# Substitutions in an antibody Fv against a Marinobacter polyketide cyclase/dehydrase

The starting design is an antibody Fv modelled against a mostly strand-built surface of a Marinobacter polyketide cyclase/dehydrase. All structures here are predicted, and every binding verdict is computed from them rather than measured.

Target sequence: MAMYTIEIDETFDVPRNRVFALFADHGRFGKMLGAPVKRIQDSDQADPNGIGSVRKIGIGPLSLEETVIGFEPDSLIEYTITSMSPIRNHMGRIRFEDSGEGGTRVNYTITFEDIVPFTGKVVSAALEQGIRKGIKRVPKLA

Starting design: VH: DVQLKQSGPGLVQPSQSLSITCTVSGFSLTTDHVHWVRQSPGKGLEWLGVIYKEDDKFYNAAFISRLTISKDNSKSQVFFKMNSLQANDTGIYYCGRERNGLKMGYWGQGTSVTVSS VL: DIQMTQTTSSLSASLGDRVTISCRASQDVNGLLNWYQQKPDGTVKLLIYYSKNLASGVPSRFSGSGSGTDYSLTISNLEQEDIATYFCQQANQFPWTFGGGTKLEIK

Folding the sequences together gives this model.
């Protein structure tokens, strides 16, 4: 099994709390990425998008579910796949830092292992392309 | 009130099958996953497998040749069957609820199983 | 498989004490580390999930910490009802695996 890492590091001229709010809201996150996303389980925390919240990505048999497992306001979102999946040990981490001049640096990492050889390379390329394309919408949507 | 109530035999002859029914209330088998775990003197707690809300199953490789998990959503029942029991299968068998959280938030009361010759 | 090690199998302490139970994973578990309490009668409940989050209804004297491969459960102000065996469990990958347990007794 091979380990795959995606790392996207981008800076935006948008305040950190507004960038964080865009990524944290599951529906807005889906709109940013251009994918159908619905929160199907609320967090037990005050923010319904916090730890333990679950989002469904996609429609039909190819959909997957992700659960928020780390949530630090304005600073960090961590999530993992919690539905049946052809990959394992999946971790998504989104870090938000001030970039100076009132802007935000976003460091977005995704790590996982494939279960079927070669499938992880295709998955990794598709995820990176999709996220890089979607993250360009941050200034418009934030 | 979330509850998982377990039934099944307490004494099993060697090489026979173990069947346990986990009857759930306070949640739906269409929204939550159910896991099975056993506790034995020799190996402690061992995860045996899961049945997902979508009816997909995933088994611990050590048990896959003799373990079947199934469910009936309308009856709120999960069925655990393990074949070819031996003495080292003696232990307490638990079912437990997962709601997409990668944790067993609620456990059944346990079924004590003794395999004697 | 990820091996989970609780080096202390048994621990004796006095009421009101602060105790710490350690758990080590054979590889990084990404904070997907849960703690369970098993009472002497065999009943099991979730205490801590994702390393540090308190489960519903669990007293605040319980806390969890750690990252990577090293995790701990702390019980402050130990009470009689805390007599139990405590297990860590990783949920980073299947099969889910458990530590060997730490049995806590009140002297």
């Amino acid at each position: 099994m091979a380990m795959y890492t995606i790392e996207i590091d981008e800076t935006f001229d948008v305040p950190r709390n507004r960038v964080f709010a865009l990524f944290a809201d599951h529906g807005r996150f889906g709109k940013m990425l251009g994918a159908p996303v619905k929160r199907i389980q609320d967090s037990d925390q005050a923010d319904p998008n916090g730890i333990g919240s679950v989002r469904k990505i996609g429609i039909g048999p190819l959909s997957l579910e992700e659960t928020v497992i780390g949530f630090e306001p304005d600073s960090l979102i961590e999530y993992t796949i919690t539905s049946m999946s052809p990959i394992r040990n999946h971790m998504g981490r989104i870090r938000f830092e001030d970039s100076g001049e009132g802007g935000t640096r976003v460091n977005y990492t995704i790590t996982f292992e494939d279960i079927v050889p070669f499938t992880g390379k295709v998955v990794s390329a598709a995820l990176e392309q999709g996220i890089r394309k979607g993250i360009k919408r941050v200034p418009k949507l934030a | 009130d979330v509850q998982l109530k377990q039934s099944g035999p307490g004494l099993v002859q060697p090489s026979q099958s173990l069947s346990i029914t986990c009857t759930v209330s306070g949640f739906s088998l269409t929204t939550d996953h159910v896991h099975w775990v056993r506790q034995s003197p020799g190996k402690g707690l061992e995860w045996l497998g899961v049945i997902y809300k979508e009816d997909d199953k995933f088994y611990n490789a050590a048990f896959i040749s003799r373990l079947t998990i199934s469910k009936d959503n309308s009856k709120s029942q999960v069925f655990f069957k393990m074949n070819s029991l031996q003495a080292n299968d003696t232990g307490i068998y638990y079912c437990g609820r997962e709601r997409n959280g990668l944790k067993m938030g609620y456990w059944g009361q346990g079924t004590s199983v003794t395999v004697s010759s | 498989d990820i091996q989970m090690t609780q080096t202390t199998s048994s621990l004796s302490a006095s009421l009101g004490d602060r105790v710490t139970i350690s758990c080590r994973a054979s590889q990084d578990v990404n904070g997907l580390l849960n703690w369970y309490q098993q009472k002497p009668d065999g009943t099991v409940k979730l205490l801590i999930y994702y390393s540090k989050n308190l489960a519903s209804g669990v007293p605040s004297r319980f806390s969890g910490s750690g990252s990577g491969t090293d995790y701990s459960l702390t019980i402050s102000n130990l009470e009689q009802e805390d007599i139990a065996t405590y297990f860590c469990q990783q949920a980073n990958q299947f099969p889910w695996t458990f530590g060997g347990g730490t049995k806590l007794e009140i002297k």

Numbering is sequential along each chain. HC and LC mark the binder's heavy and light chains, and unmarked residues are the target's.

In CDR-H3, HC R99 rests against Q41, HC N100 hydrogen-bonds to E65 and through backbone to T67, and HC L102 covers T82. In CDR-H2, HC Y52 meets M84, while HC K53 forms a salt bridge with E65, close to the like-charged HC E54. LC Y50 and LC L32 lie on I69, the tyrosine also reaching I51. LC N30 contacts M91 and R93, and LC Q93 binds N89.

Each step is compared with the template, the best design so far.

## HC R99T, HC N100D and HC L102Y

Q: What follows from these three CDR-H3 substitutions?

A: They are predicted to diminish binding sharply. No reliable pose emerges, so the new contacts are unknown. The residues that held Q41, E65, T67 and T82 all change at once, and none can be blamed alone.

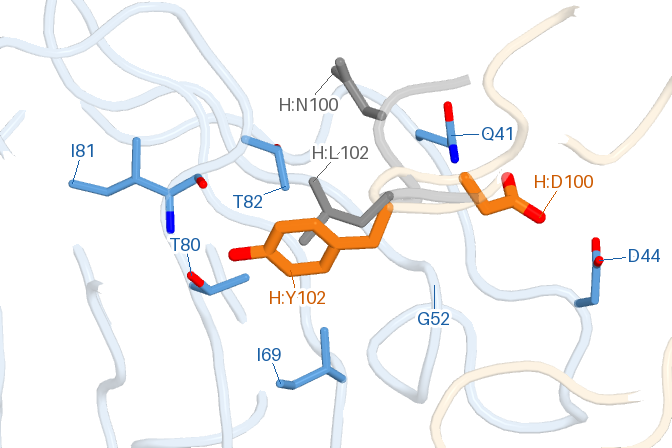
HC N100D and HC L102Y overlaid on the earlier pose near Q41, I69, T80 and T82, with old side chains gray, new ones orange and target residues blue. Only one of the repeated predictions is pictured each time, with dashes for its possible hydrogen bonds; some don't hold up in repeat predictions, and the text doesn't count them.

## HC N100D and LC N30M

Q: How does the design fare with these two asparagines replaced?

A: It scores far below the template and cannot be placed with confidence. Aspartate lacks the amide donor that HC N100 can offer E65, and methionine is poorly suited to the hydrogen bond LC N30 made with R93. Either could contribute.

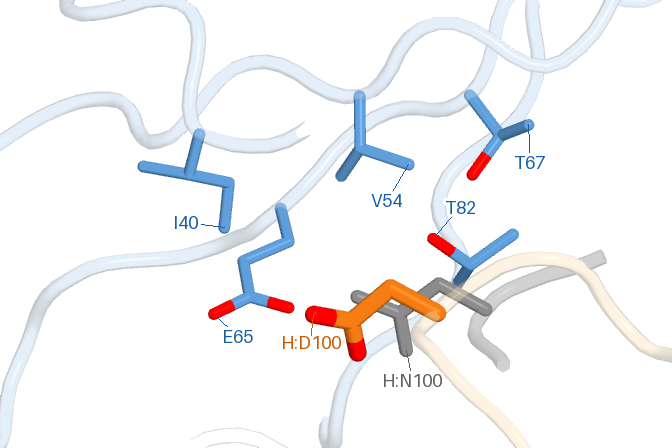
HC N100D with target V54, E65 and T67.

## HC T31S and HC F58Y

Q: Does removing a methyl and adding a hydroxyl matter?

A: The pair is predicted to be neutral. HC 31 in CDR-H1 makes no lasting contact either way, and either ring at HC 58 in CDR-H2 only grazes M84.

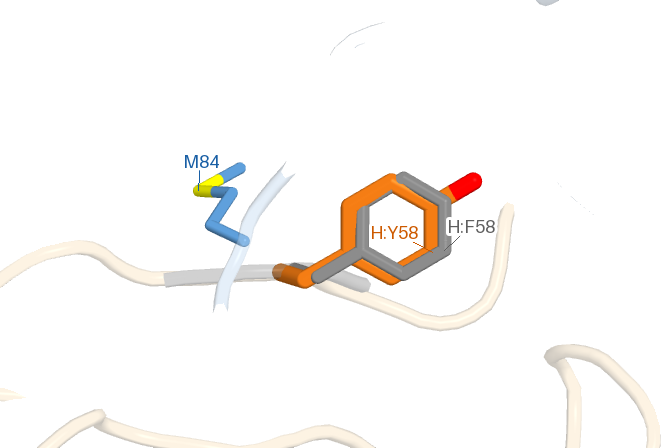
HC F58Y beside target M84.

## HC H33R and HC G105D

Q: What do two new charges in CDR-H1 and CDR-H3 do?

A: They are predicted to boost binding. Histidine only brushed T82, whereas the longer arginine hydrogen-bonds to its backbone. HC 105 has no steady target contact before or after, so arginine is the likelier contributor, though it is not tested alone.

Elsewhere, HC F58 settles onto M84 and LC Y49 onto I51, while LC N30 loses its bond to R93 and LC Q93 its packing against N89. Both substitutions enter the template.

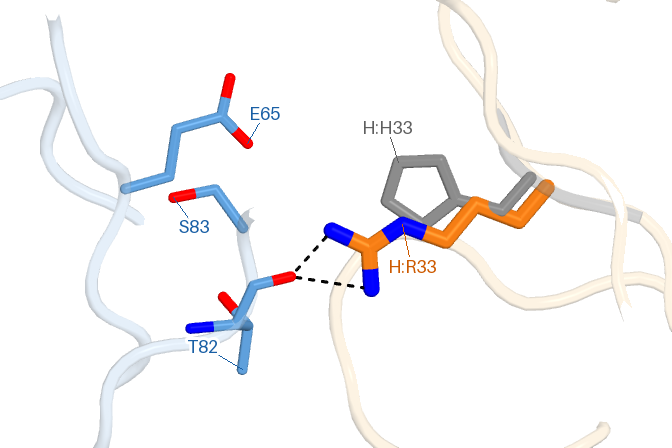
HC H33R with target E65, T82 and S83.

## HC F58Y, HC N100D and LC N30M

Q: How does the updated template take this combination?

A: The result is a large predicted loss, with the binding pose uncertain. The replaced residues contacted M84 (HC F58), V54, E65 and T67 (HC N100), and M91 (LC N30). HC N100D with LC N30M also fared badly in step 2, making that pairing the main suspect.

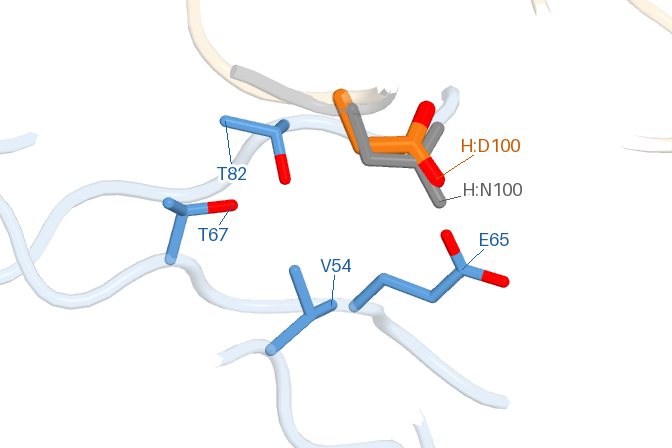
HC N100D near target V54, E65 and T67.

## LC Y49S and LC Y50N

Q: What happens when two tyrosines become small polar residues?

A: The change is expected to hurt badly, and no convincing complex forms in the model. Framework residue LC Y49 lay against I51, and LC Y50 in CDR-L2 against I51 and I69. Serine and asparagine probably offer these isoleucines too little nonpolar surface.

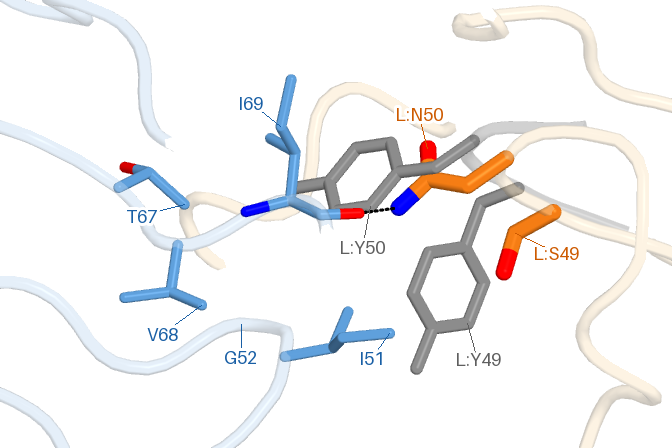
LC Y49S and LC Y50N near target I51 and I69.

## HC N100D and LC N30R

Q: What if the CDR-H3 aspartate comes with an arginine in CDR-L1?

A: This pair is predicted to be deleterious. HC D100 keeps the V54 and T67 contacts, but a negative charge near E65 replaces the hydrogen bond to it. LC R30 retains M91, and adds packing against N89 and a bond to its backbone. Repulsion from E65 in this pose may outweigh those additions.

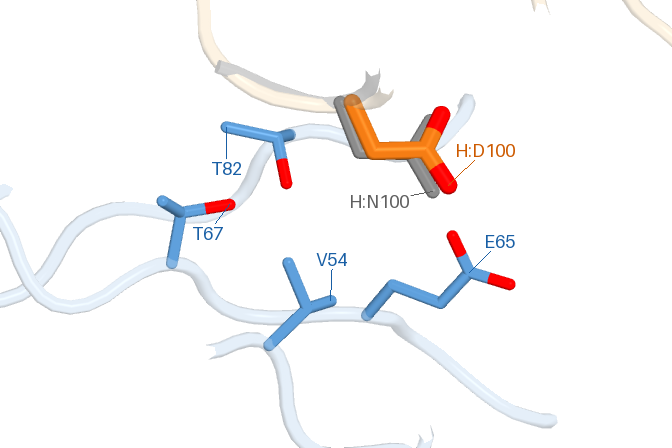
HC N100D among target V54, E65, T67 and T82.

## HC R33N, HC E54D and HC M104I

Q: What comes of one substitution in each heavy-chain CDR?

A: The variant scores far below the template, without a trustworthy pose. Asparagine may be too short to reach the T82 backbone as HC R33 did. However, HC 54 near E65 and the non-contacting HC 104 also change, leaving the cause open.

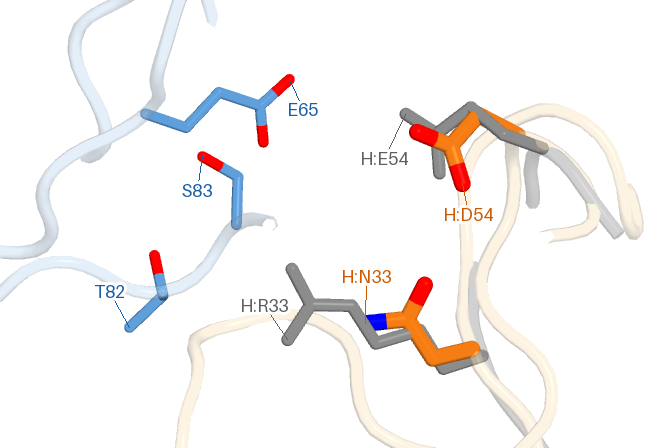
HC R33N and HC E54D near target E65, T82 and S83.

## LC N30R and LC Q93E

Q: How do new charges in CDR-L1 and CDR-L3 fare?

A: Predicted binding is essentially unchanged. LC R30 keeps M91, adds N89 and hydrogen-bonds to the H90 backbone. LC E93 trades a hydrogen bond with N89 for a salt bridge with R88. Arginine at LC 30 can thus be accommodated, which points toward the aspartate in step 7.

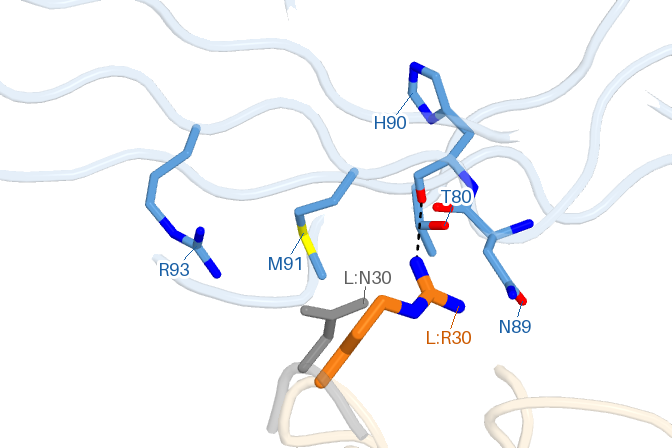
LC N30R with target N89, H90 and M91.

## HC Y52I, HC R99M and LC L32I

Q: What is the effect of these three aliphatic replacements?

A: They are expected to hurt. HC I52 loses the tyrosine's hold on M84, and HC M99 only skims Q41, to which arginine hydrogen-bonded. LC I32 keeps I69 and adds T80.

HC N100 now bonds to Q41 instead of E65 and T67. The lost heavy-chain contacts plausibly dominate, even though the unfavorable approach of HC E54 to E65 also disappears.

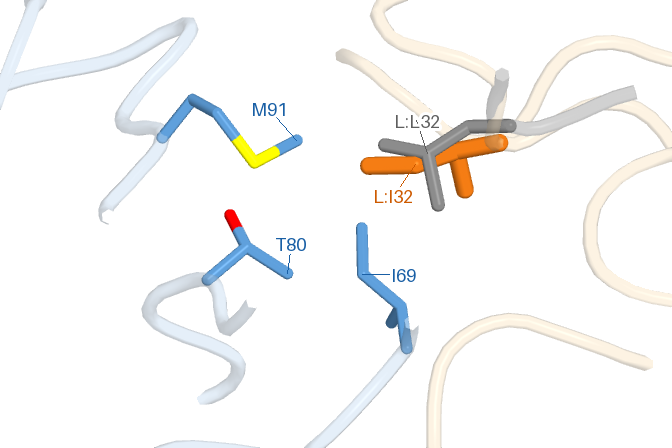
LC L32I with target I69, T80 and M91.

## HC D56M and HC F58Y

Q: What does this pair of CDR-H2 substitutions do?

A: It scores level with the template. HC M56 lies against M84, which aspartate hardly reached, and HC Y58 keeps the ring contact there. HC N100 also gains a hydrogen bond to T82. The contacts do not explain why these additions bring no predicted gain.

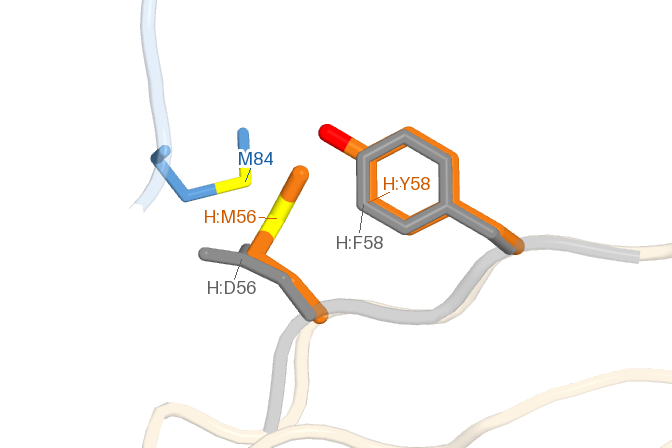
HC D56M and HC F58Y around target M84.

## HC D56K, HC F58Y and LC K52R

Q: How does the design respond to these CDR-H2 and CDR-L2 changes?

A: The set is predicted to be neutral. HC K56 gains contact with M84, presumably through its hydrocarbon stem, and HC Y58 stays against it. LC R52 drops the lysine's salt bridge with E72, and HC N100 loses its bond to E65. Gains and losses may cancel.

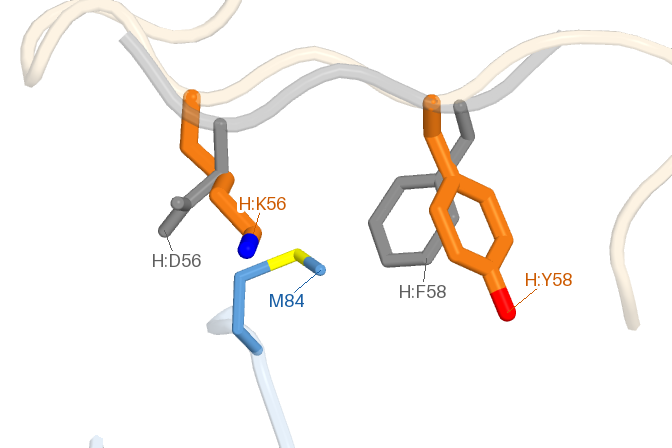
HC D56K and HC F58Y around target M84.

## HC Y52F and LC N30G

Q: What follows from trimming a hydroxyl and a whole side chain?

A: A predicted loss follows. HC F52 still covers M84, but LC G30 gives up the packing on M91 and merely brushes I69, M91 and R93. The missing side chain is the likelier cause, though the hydroxyl may also matter.

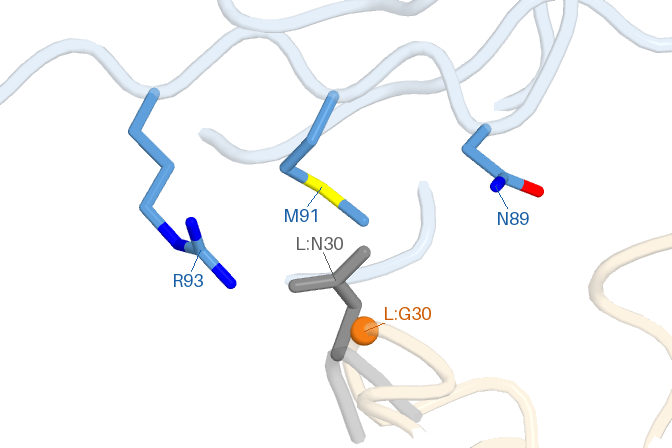
LC N30G near target N89, M91 and R93.

## LC Y49K, LC Y50E and LC Q93Y

Q: How do two charges and a new ring in the light chain fare?

A: They are predicted to be strongly deleterious, and the model finds no dependable pose. As in step 6, the rings over I51 and I69 are gone, and charged groups probably suit that nonpolar patch poorly. Replacing LC Q93, the partner of N89, may add to the loss.

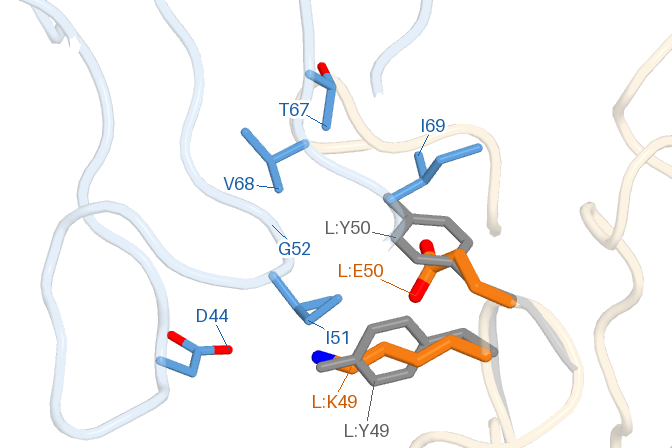
LC Y49K and LC Y50E overlaid on the earlier pose near target I51 and I69.

## HC F58Y, HC E98D and HC N100D

Q: What happens with a CDR-H2 tyrosine and two CDR-H3 aspartates?

A: The combination is predicted to be beneficial, and it becomes the template. HC D100 gives up V54 and E65, keeps the backbone bond to T67 and now rests against that residue. HC L102 extends onto T67 and T80. HC Y58 only grazes M84, and HC 98 has no steady target contact before or after.

The backbone bond from HC R99 to Q41 is lost, as are the contacts of LC Y49 with I51 and LC K52 with E72. Unlike in step 7, HC D100 shows no like-charge approach to E65. Perhaps the shorter HC D98 lets the loop settle differently, but LC N30 is also retained here, and no substitution is isolated.

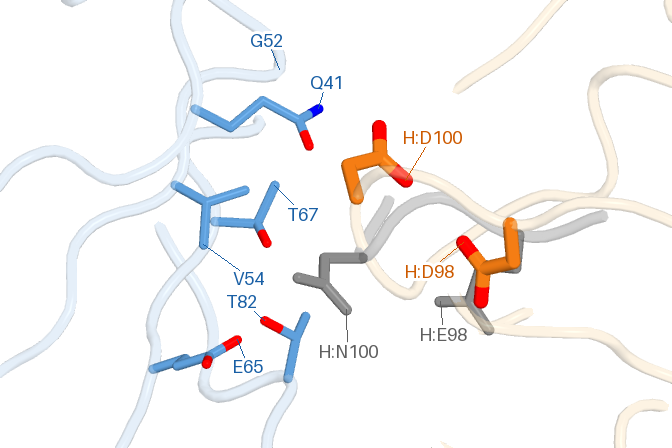
HC E98D and HC N100D with target Q41, E65, T67 and T82.

## The final design

The best design overall carries HC H33R and HC G105D from step 4, plus HC F58Y, HC E98D and HC N100D from step 15. It scores far above the start, with a confidently predicted interface.

Final sequence: VH: DVQLKQSGPGLVQPSQSLSITCTVSGFSLTTDRVHWVRQSPGKGLEWLGVIYKEDDKYYNAAFISRLTISKDNSKSQVFFKMNSLQANDTGIYYCGRDRDGLKMDYWGQGTSVTVSS VL: DIQMTQTTSSLSASLGDRVTISCRASQDVNGLLNWYQQKPDGTVKLLIYYSKNLASGVPSRFSGSGSGTDYSLTISNLEQEDIATYFCQQANQFPWTFGGGTKLEIK

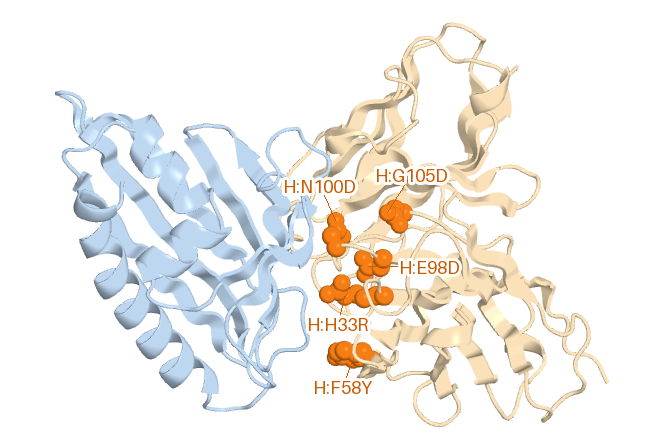
The final complex, with the target pale blue, the binder pale orange and side chains that differ from the start as orange spheres.

## What this target wants from a binder

The predictions favor tyrosines at LC 49 and 50 and leucine at LC 32 around the nonpolar I51 and I69, and a ring at HC 52 against M84. They favor positive charge toward E65: in the final model HC R33 and HC K53 both form salt bridges with it, and the arginine also bonds to the T82 backbone.

In CDR-H3, the favored arrangement has HC R99 on Q41, a backbone bond from HC 100 to T67, and HC L102 across T67, T80 and T82. At the edge, LC N30 covers M91, while the amides of LC N92 and LC Q93 hydrogen-bond to N89.

The predictions argue against small polar or charged replacements for the light-chain tyrosine pair, and probably against glycine at LC 30. Aspartate at HC 100 depends on context: it is favored only in the variant that has HC E98D, retains LC N30 and keeps the new charge clear of E65.